Designing a minibinder against a DUF2564 family protein

Our target is a DUF2564 family protein from Bacillaceae, or possibly one domain of it. The site is a largely helical surface, with a hydrophobic patch bordered by charged side chains.

Here is the target sequence: MTRPSEERYGYNELKQVEMAIKSAEHMVGQATRSMDEGQLQAATQALEDAKKQYYDAFSHQTGVDQAFFEFSSELIDKLSHQLDEARD

And here is the starting design, a minibinder of 93 residues: SIEEKIEEAVDSFLDQLGFSDKDLSSIIRRFLLRIAEDALREDDPEERVEIFQESANRAFGLIQDRFVDAGVSPAEVSSAFSSFLSSIVSILQ

Predicted starting complex, target first:
């Protein structure tokens, strides 16, 4: 049985962060393998979108999902580093 | 201790995958240990398992692709994760 208001609100927002990070992860992977400038630009945009989703969700969280936010932040930082290295 | 058993299970999971990216392994390790710690705050073993499984399953989608990109087959990742969850369920109960 699903607890409706508290988990539903947090679940949907966390799911959006998850999906944005997955999208950025796929785009970064493709761009770094191809080194295509258009793909690198798209990966940069996807990563910026993931950061925005993360910060929006983080501003609403009450501490219950702190582990997920720490995990997500570290994954985002790792993707940023991968892109920075690819563009050097 | 329960903490030591959890650490051993997490380390066994990461070792089974043989993932060479030490940064990613460290990130995943800290996360899994953190959600286990959060779960242990519950006195009810069934709640511990539910909390841990929900958090671990949410994160698994994110890390599965990272392992696949590193050359671990999706079947191997899923199998290792299932075995890991079984170990944690046993420890948390």
């Amino acid at each position: 049985m699903t607890r409706p208001s508290e988990e539903r609100y947090g679940y949907n927002e966390l799911k959006q962060v998850e999906m944005a990070i997955k999208s950025a992860e796929h785009m970064v992977g493709q761009a770094t393998r191809s080194m295509d400038e258009g793909q690198l630009q798209a990966a940069t945009q996807a990563l910026e979108d993931a950061k925005k989703q993360y910060y929006d969700a983080f501003s609403h969280q009450t501490g219950v999902d702190q582990a997920f936010f720490e995990f997500s932040s570290e994954l985002i930082d790792k993707l940023s580093h991968q892109l920075d290295e690819a563009r050097d | 201790s329960i903490e030591e058993k959890i650490e051993e299970a997490v380390d066994s999971f990461l070792d089974q995958l043989g993932f060479s990216d030490k940064d990613l392994s460290s990130i995943i390790r800290r996360f899994l240990l953190r959600i286990a710690e959060d779960a242990l705050r519950e006195d009810d073993p069934e709640e511990r398992v539910e909390i841990f499984q929900e958090s671990a399953n949410r994160a698994f989608g994110l890390i599965q692709d990272r392992f696949v990109d590193a050359g671990v087959s999706p079947a191997e990742v899923s199998s290792a994760f299932s075995s890991f969850l079984s170990s944690i369920v046993s420890i948390l109960q």

At the outset, the binder lays its second and third helices over target residues that include A67, F68, F71 and L75, and makes salt bridges to the target's E25, E70, E74 and K78. Every swap we follow is made in the binder, on the best design so far, which I call the current lead. Nothing here is measured in a lab: structures and outcomes alike are computed.

We begin with E4R, I35V and G61D. Binder E4 has no steady target contact, I35 grazes target A67, and G61 grazes target E18 and K22. With these swaps, the binder is expected to bind about as tightly, so we keep the starting design. The new D61 makes a backbone hydrogen bond to target K22 but sits near the acidic E18, and the two effects may cancel.

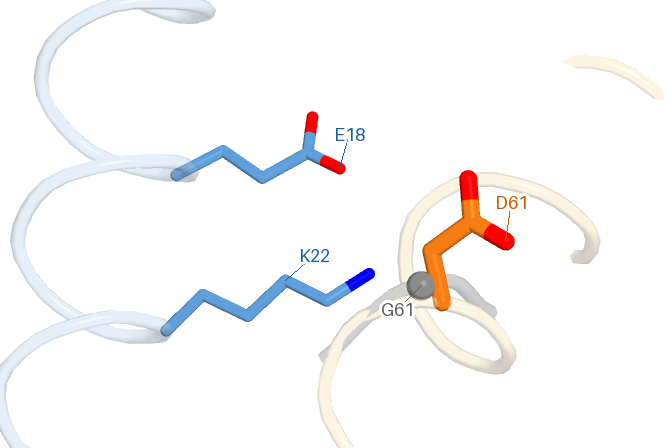
G61D beside target E18 and K22, with the old residue in gray, the new one in orange and the target in blue. Only one of the repeated predictions is pictured each time, with dashes for its possible hydrogen bonds; some don't hold up in repeat predictions, and the text doesn't count them.

Next come D23L, I28V and R30V, all in helix 2. The first two positions lightly touch target K78 and F71 respectively, while R30 forms a salt bridge with target E74. This variant is likely to bind far less avidly than the current lead. No reliable pose emerges, but valine cannot keep that bridge, which is one plausible cost.

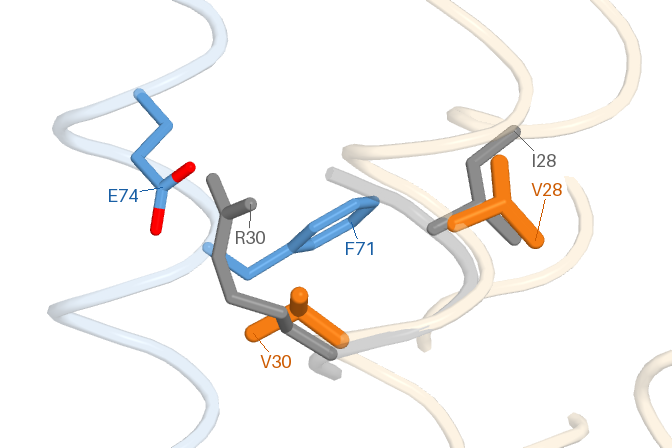
R30V and I28V, overlaid on the earlier pose, with target F71 and E74.

Now take D21E, I27K and F31W. Binder D21, in a loop, pairs with target K78; I27 rests against target F71 and E74, and F31 against target A67 and F71. Predicted affinity falls sharply, and the binder's placement becomes uncertain. A charge and a bulkier ring arrive beside the same target phenylalanine, and either could disturb the packing.

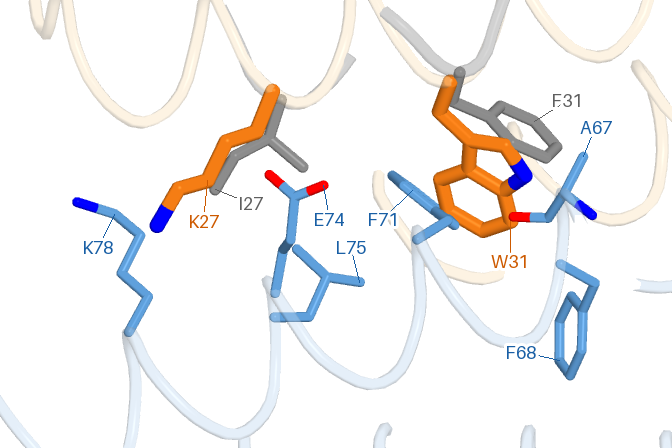
F31W and I27K, overlaid on the earlier pose, with target A67, F71 and E74.

D21L, R30N and F31N change the binder's partners for target K78, for E74, and for A67 and F71. What they do to modelled binding is weaken it greatly. We have no dependable structure, but the chemistry suggests a loss of two salt bridges and an aromatic contact.

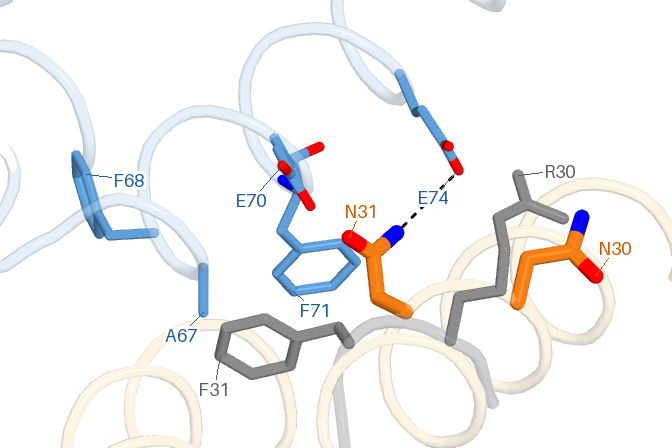
F31N and R30N with target A67, F71 and E74.

Consider I27K, L62Y and R66K. Binder I27 lies on target F71 and E74. In helix 3, L62 nestles among target E18, I21, F71 and L75, and R66 pairs with target E25. It seems from the prediction that this variant binds far less strongly, with no settled pose. Putting polar groups into the hydrophobic contact may be the trouble.

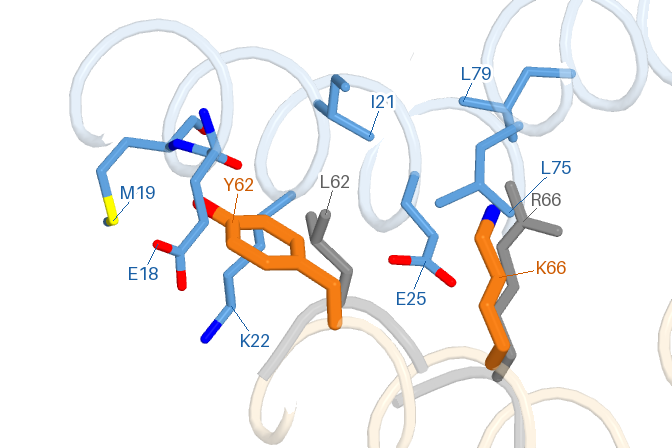
L62Y and R66K, overlaid on the earlier pose, with target I21, E25 and L75.

Then we have D23E, G61D and R66M. Binder D23 only brushes target K78, G61 brushes target E18 and K22, and R66 has its bridge to target E25. When binding is computed, this variant binds far more strongly, and it becomes the current lead with all three swaps.

Binder E23 now lies against target K78, D61 sits near target E18, and M66 contacts target E25 and L75. Elsewhere, binder I27 reaches target L75 and D69 meets target E25 despite their like charges, while R58 loses its packing against target F68. Extending the hydrophobic contact may be worth more than the lost salt bridge, though the swaps arrive together.

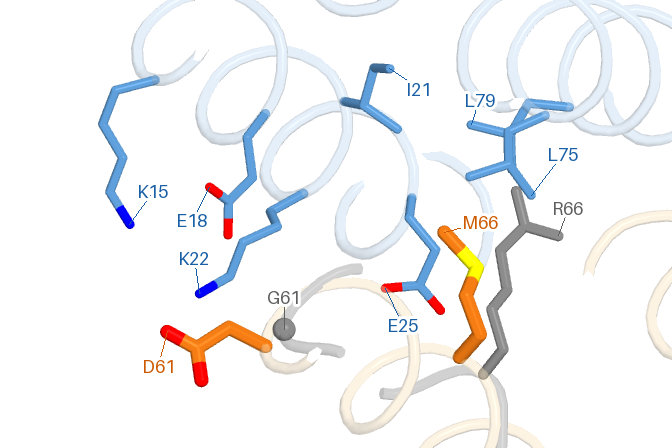
R66M and G61D with target E18, K22, E25 and L75.

On this lead we make I2V, E23D and D44T. Of the three, only E23 has a steady partner, target K78. With these swaps, the binder is expected to bind about as tightly, and the lead stays. The shorter D23 just grazes that lysine, and binder D69 stops packing against target E25. Since undoing D23E seems to cost little, and the first variant carrying G61D changed little, R66M is the likeliest source of the earlier gain.

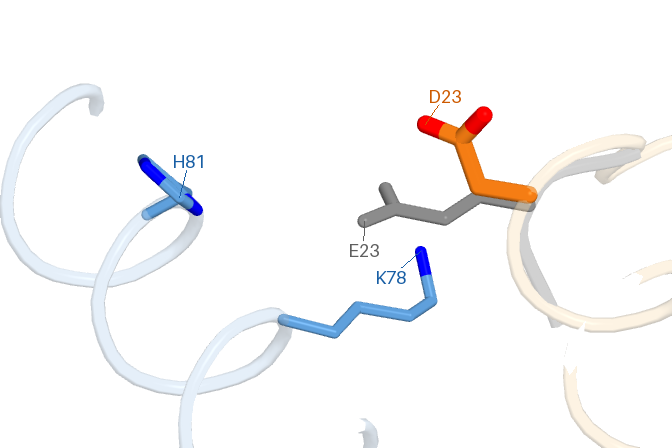
E23D with target K78 and H81.

In E23K, A59E and I63L, the first position touches target K78 and the other two touch target F71. The variant is likely to bind far less avidly than the current lead, and it cannot be placed with confidence. Lysine facing lysine could repel, and a glutamate would be costly to bury against an aromatic ring.

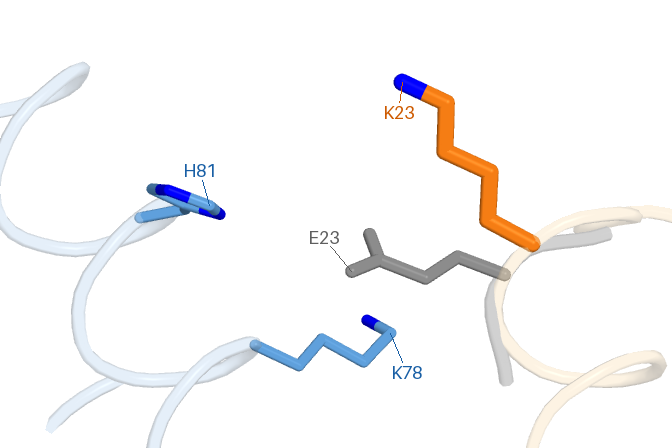
E23K, overlaid on the earlier pose, with target K78 and H81.

D21I, R34K and R58K alter the salt bridges to the target's K78, E70 and D65 respectively. Binder R34 also hydrogen bonds to target Q66 and leans on A67. Computed affinity drops steeply, leaving no trustworthy pose. Isoleucine removes a charge, and the lysines, though still positive, may not match arginine's reach and hydrogen bonding.

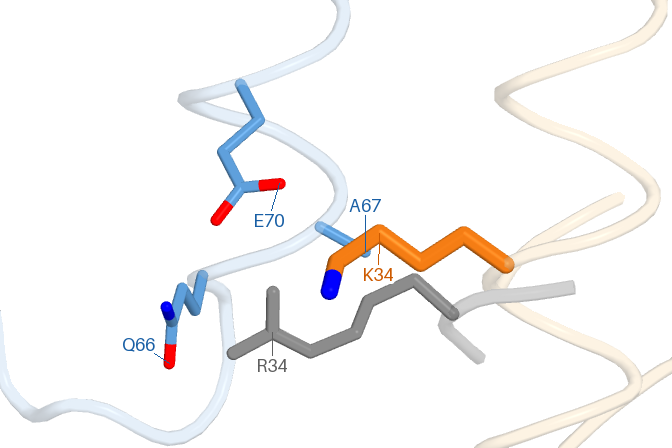
R34K with target Q66, A67 and E70.

Now for V49A, I63V and E76K. Binder I63 sits against target F71, while V49 and E76 make no lasting target contact. What these swaps do to predicted binding is strengthen it, and all three pass into the current lead.

The smaller V63 touches both F71 and L75 on the target. Binder E23 gains a hydrogen bond to target H81, I28 settles on target F71, and F31 reaches target F68. A few contacts go, including binder L24 on target K78 and the close approach of binder D61 to target E18. Trimming position 63 may let the helices seat better, although the other swaps could act indirectly.

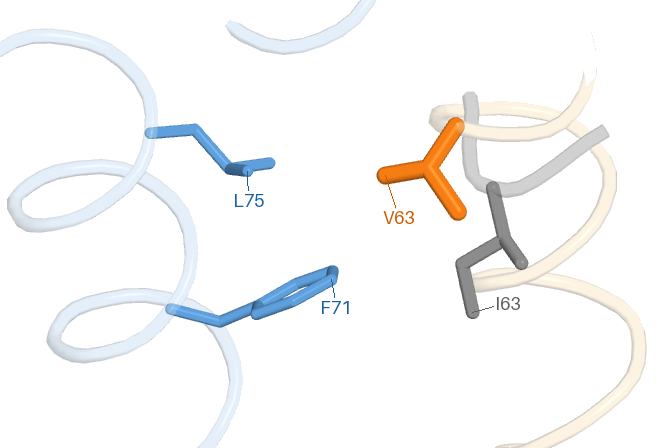
I63V with target F71 and L75.

Next are F31M, I35V and D69S. Binder F31 now covers target A67, F68 and F71, I35 skims target A67, and D69 lies near target E25. It seems that this variant, as modelled, binds much less strongly, and its pose is unresolved. I35V was tolerated earlier and D69S should ease a repulsion, so suspicion falls on losing the ring at position 31.

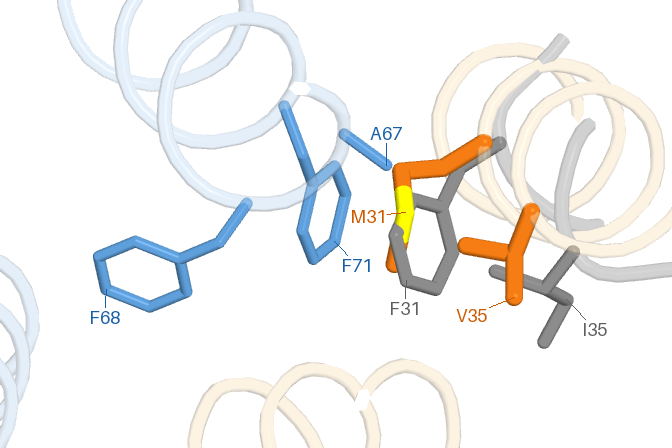
F31M and I35V with target A67, F68 and F71.

We turn to R30D, S55Y and L62F. Binder R30 pairs with target E74, S55 brushes target F68, and L62 contacts target E18, I21, K22, F71 and L75. Assessed for binding, the variant is predicted to be far weaker than the current lead. D30 now faces target E74 with a like charge. Y55 packs against target F68 and F62 keeps the leucine's partners, but binder A59 loses target F68 and F71, and V63 loses target L75. Repulsion probably hurts, and the larger rings may prop helix 3 away.

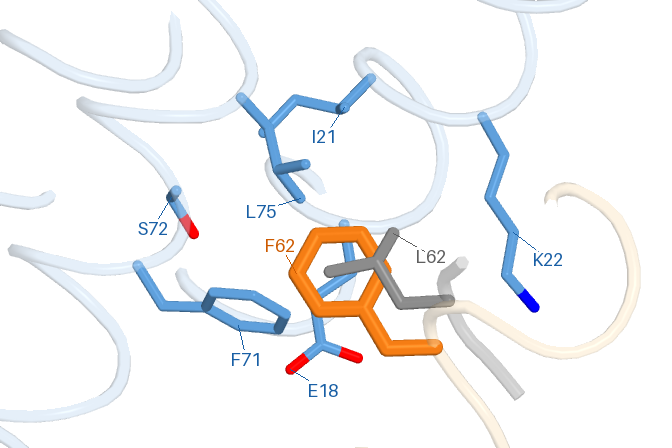
L62F with target E18, I21, K22, F71 and L75.

Another variant combines E23I, F31E and V63L. Binder E23 touches target K78 and H81, while F31 and V63 share target F71. With these swaps, the binder is expected to bind much less tightly. There is no firm pose to inspect, but a carboxylate on the hydrophobic patch is a likely liability.

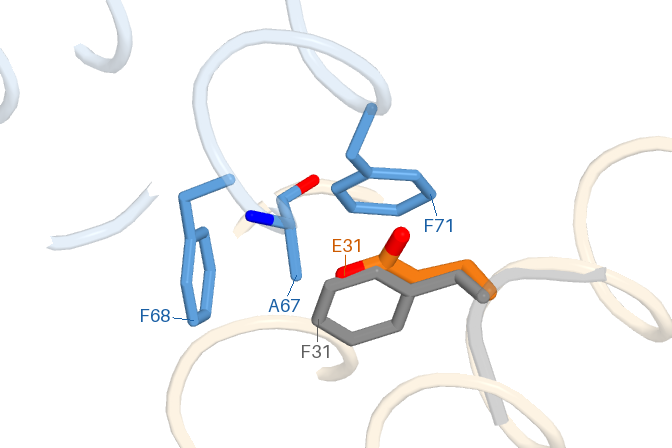
F31E, overlaid on the earlier pose, with target A67, F68 and F71.

What about I27K, R58H and V63K? Binder I27 and V63 both contact target F71 and L75. R58 lies along target Y11, E18 and F68, with salt bridges to the target's E18 and D65. Modelled affinity decreases greatly, and no clear pose forms. Burying lysines and giving up the arginine's bridges could each contribute.

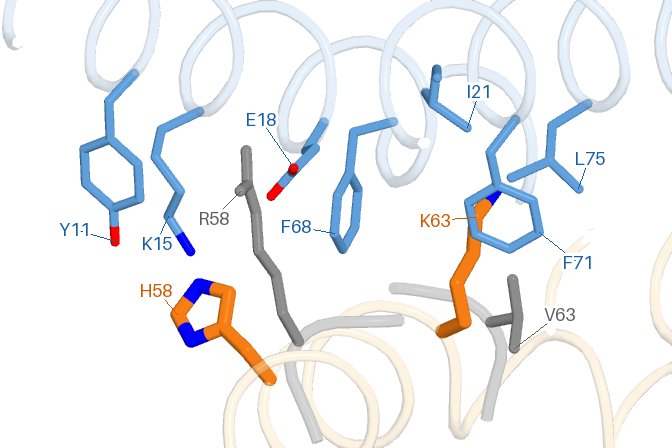
R58H and V63K, overlaid on the earlier pose, with target Y11, E18, F68, F71 and L75.

Take E23R, I27F and A59G. Binder E23 meets target K78 and H81, I27 fits among target F71, E74, L75 and K78, and A59 touches target F68 and F71. The predicted effect is to weaken binding severely. With the placement uncertain, we can only infer causes: arginine may repel the target lysine, phenylalanine may crowd its neighbors, and glycine may loosen the helix.

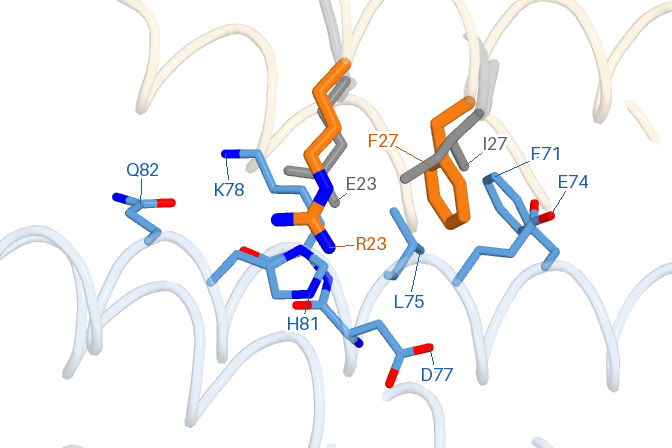
I27F and E23R, overlaid on the earlier pose, with target F71, L75, K78 and H81.

Now we make R34D, D65H and M66R. Binder R34 bridges to target E70, the binder's own D65 grazes target E25, and M66 rests on target E25 and L75. It seems from the calculation that this variant binds far less strongly. H65 gains a hydrogen bond and R66 a salt bridge to target E25, and further bridges appear elsewhere. However, D34 confronts target E70 and R66 confronts target K78, both with like charges, while binder I27 and I28 lose target L75 and F71 respectively. The new polar contacts apparently cannot repay the repulsion and lost packing.

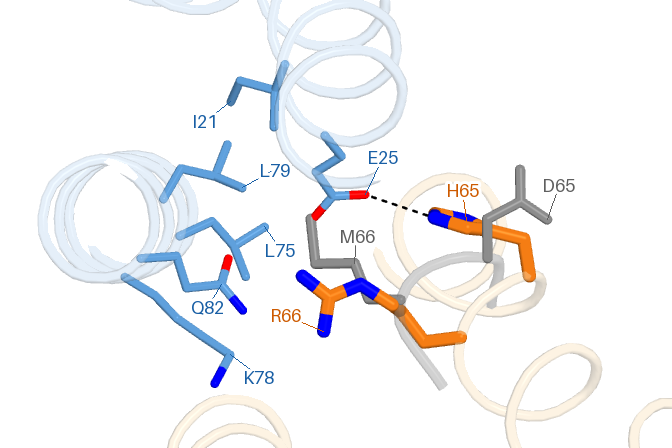
M66R and D65H with target E25, L75 and K78.

In I35N, A59M and L62M, we change a light contact with target A67, the alanine on target F68 and F71, and the leucine spanning target I21 and L75. When binding is computed, this variant binds less strongly than the current lead. N35 still skims target A67. M59 keeps only target F71, and M62 trades target K22 and L75 for F68. Binder E23, I28 and F31 each lose a contact too, suggesting that the longer side chains shift how helix 2 sits.

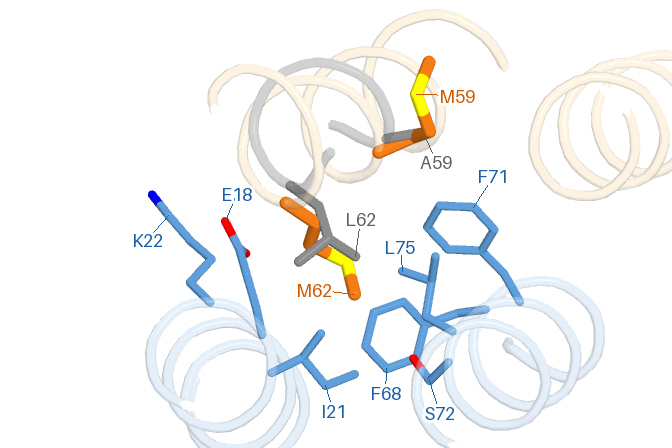
L62M and A59M with target I21, K22, F68, F71 and L75.

Consider D21N, I27L and R58Q. Binder D21 pairs with target K78, I27 lies on the patch around target F71 and L75, and R58 pairs with target E18 and D65. The variant is likely to bind far less avidly, with no convincing pose predicted. Neutral amides cannot preserve those salt bridges, and leucine's different branching may add to the cost.

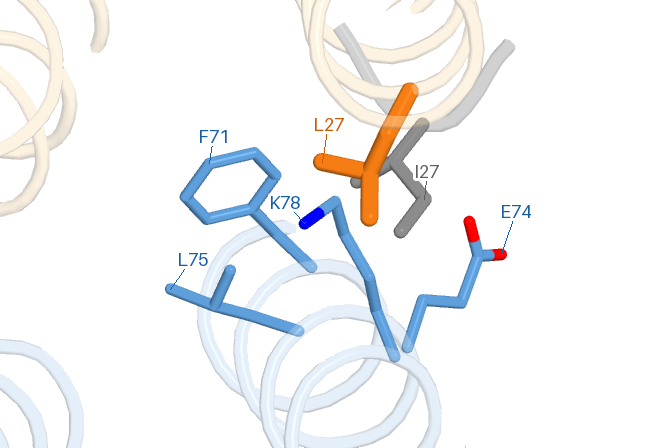
I27L with target F71, E74, L75 and K78.

The best design overall therefore carries D23E, V49A, G61D, I63V, R66M and E76K. It is predicted to bind far better than the start, and its interface is modelled with confidence.

Here is its sequence: SIEEKIEEAVDSFLDQLGFSDKELSSIIRRFLLRIAEDALREDDPEERAEIFQESANRAFDLVQDMFVDAGVSPAKVSSAFSSFLSSIVSILQ

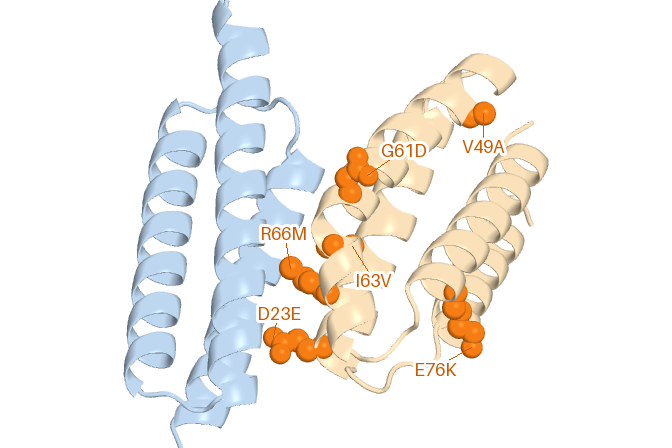
The whole final complex, with the target in pale blue, the binder in pale orange and the side chains that differ from the start as orange spheres.

So what does this target want? The predictions favor a closely fitted hydrophobic face over its F68, F71 and L75. On the binder, that means isoleucines at 27 and 28, phenylalanine at 31, a small alanine at 59, leucine at 62, a compact valine at 63 and methionine at 66. Around that face they favor complementary charges: arginines at 30, 34 and 58 for the target's E74, E70, and E18 and D65 respectively, and acidic residues at 21 and 23 near the target's K78 and H81.

They disfavor charges within the hydrophobic face, extra bulk at binder positions 27, 59 and 62, replacing the phenylalanine at 31, and removing or reversing the charges of those surrounding salt bridges. Because the swaps always come in groups, each preference for a single position remains an inference.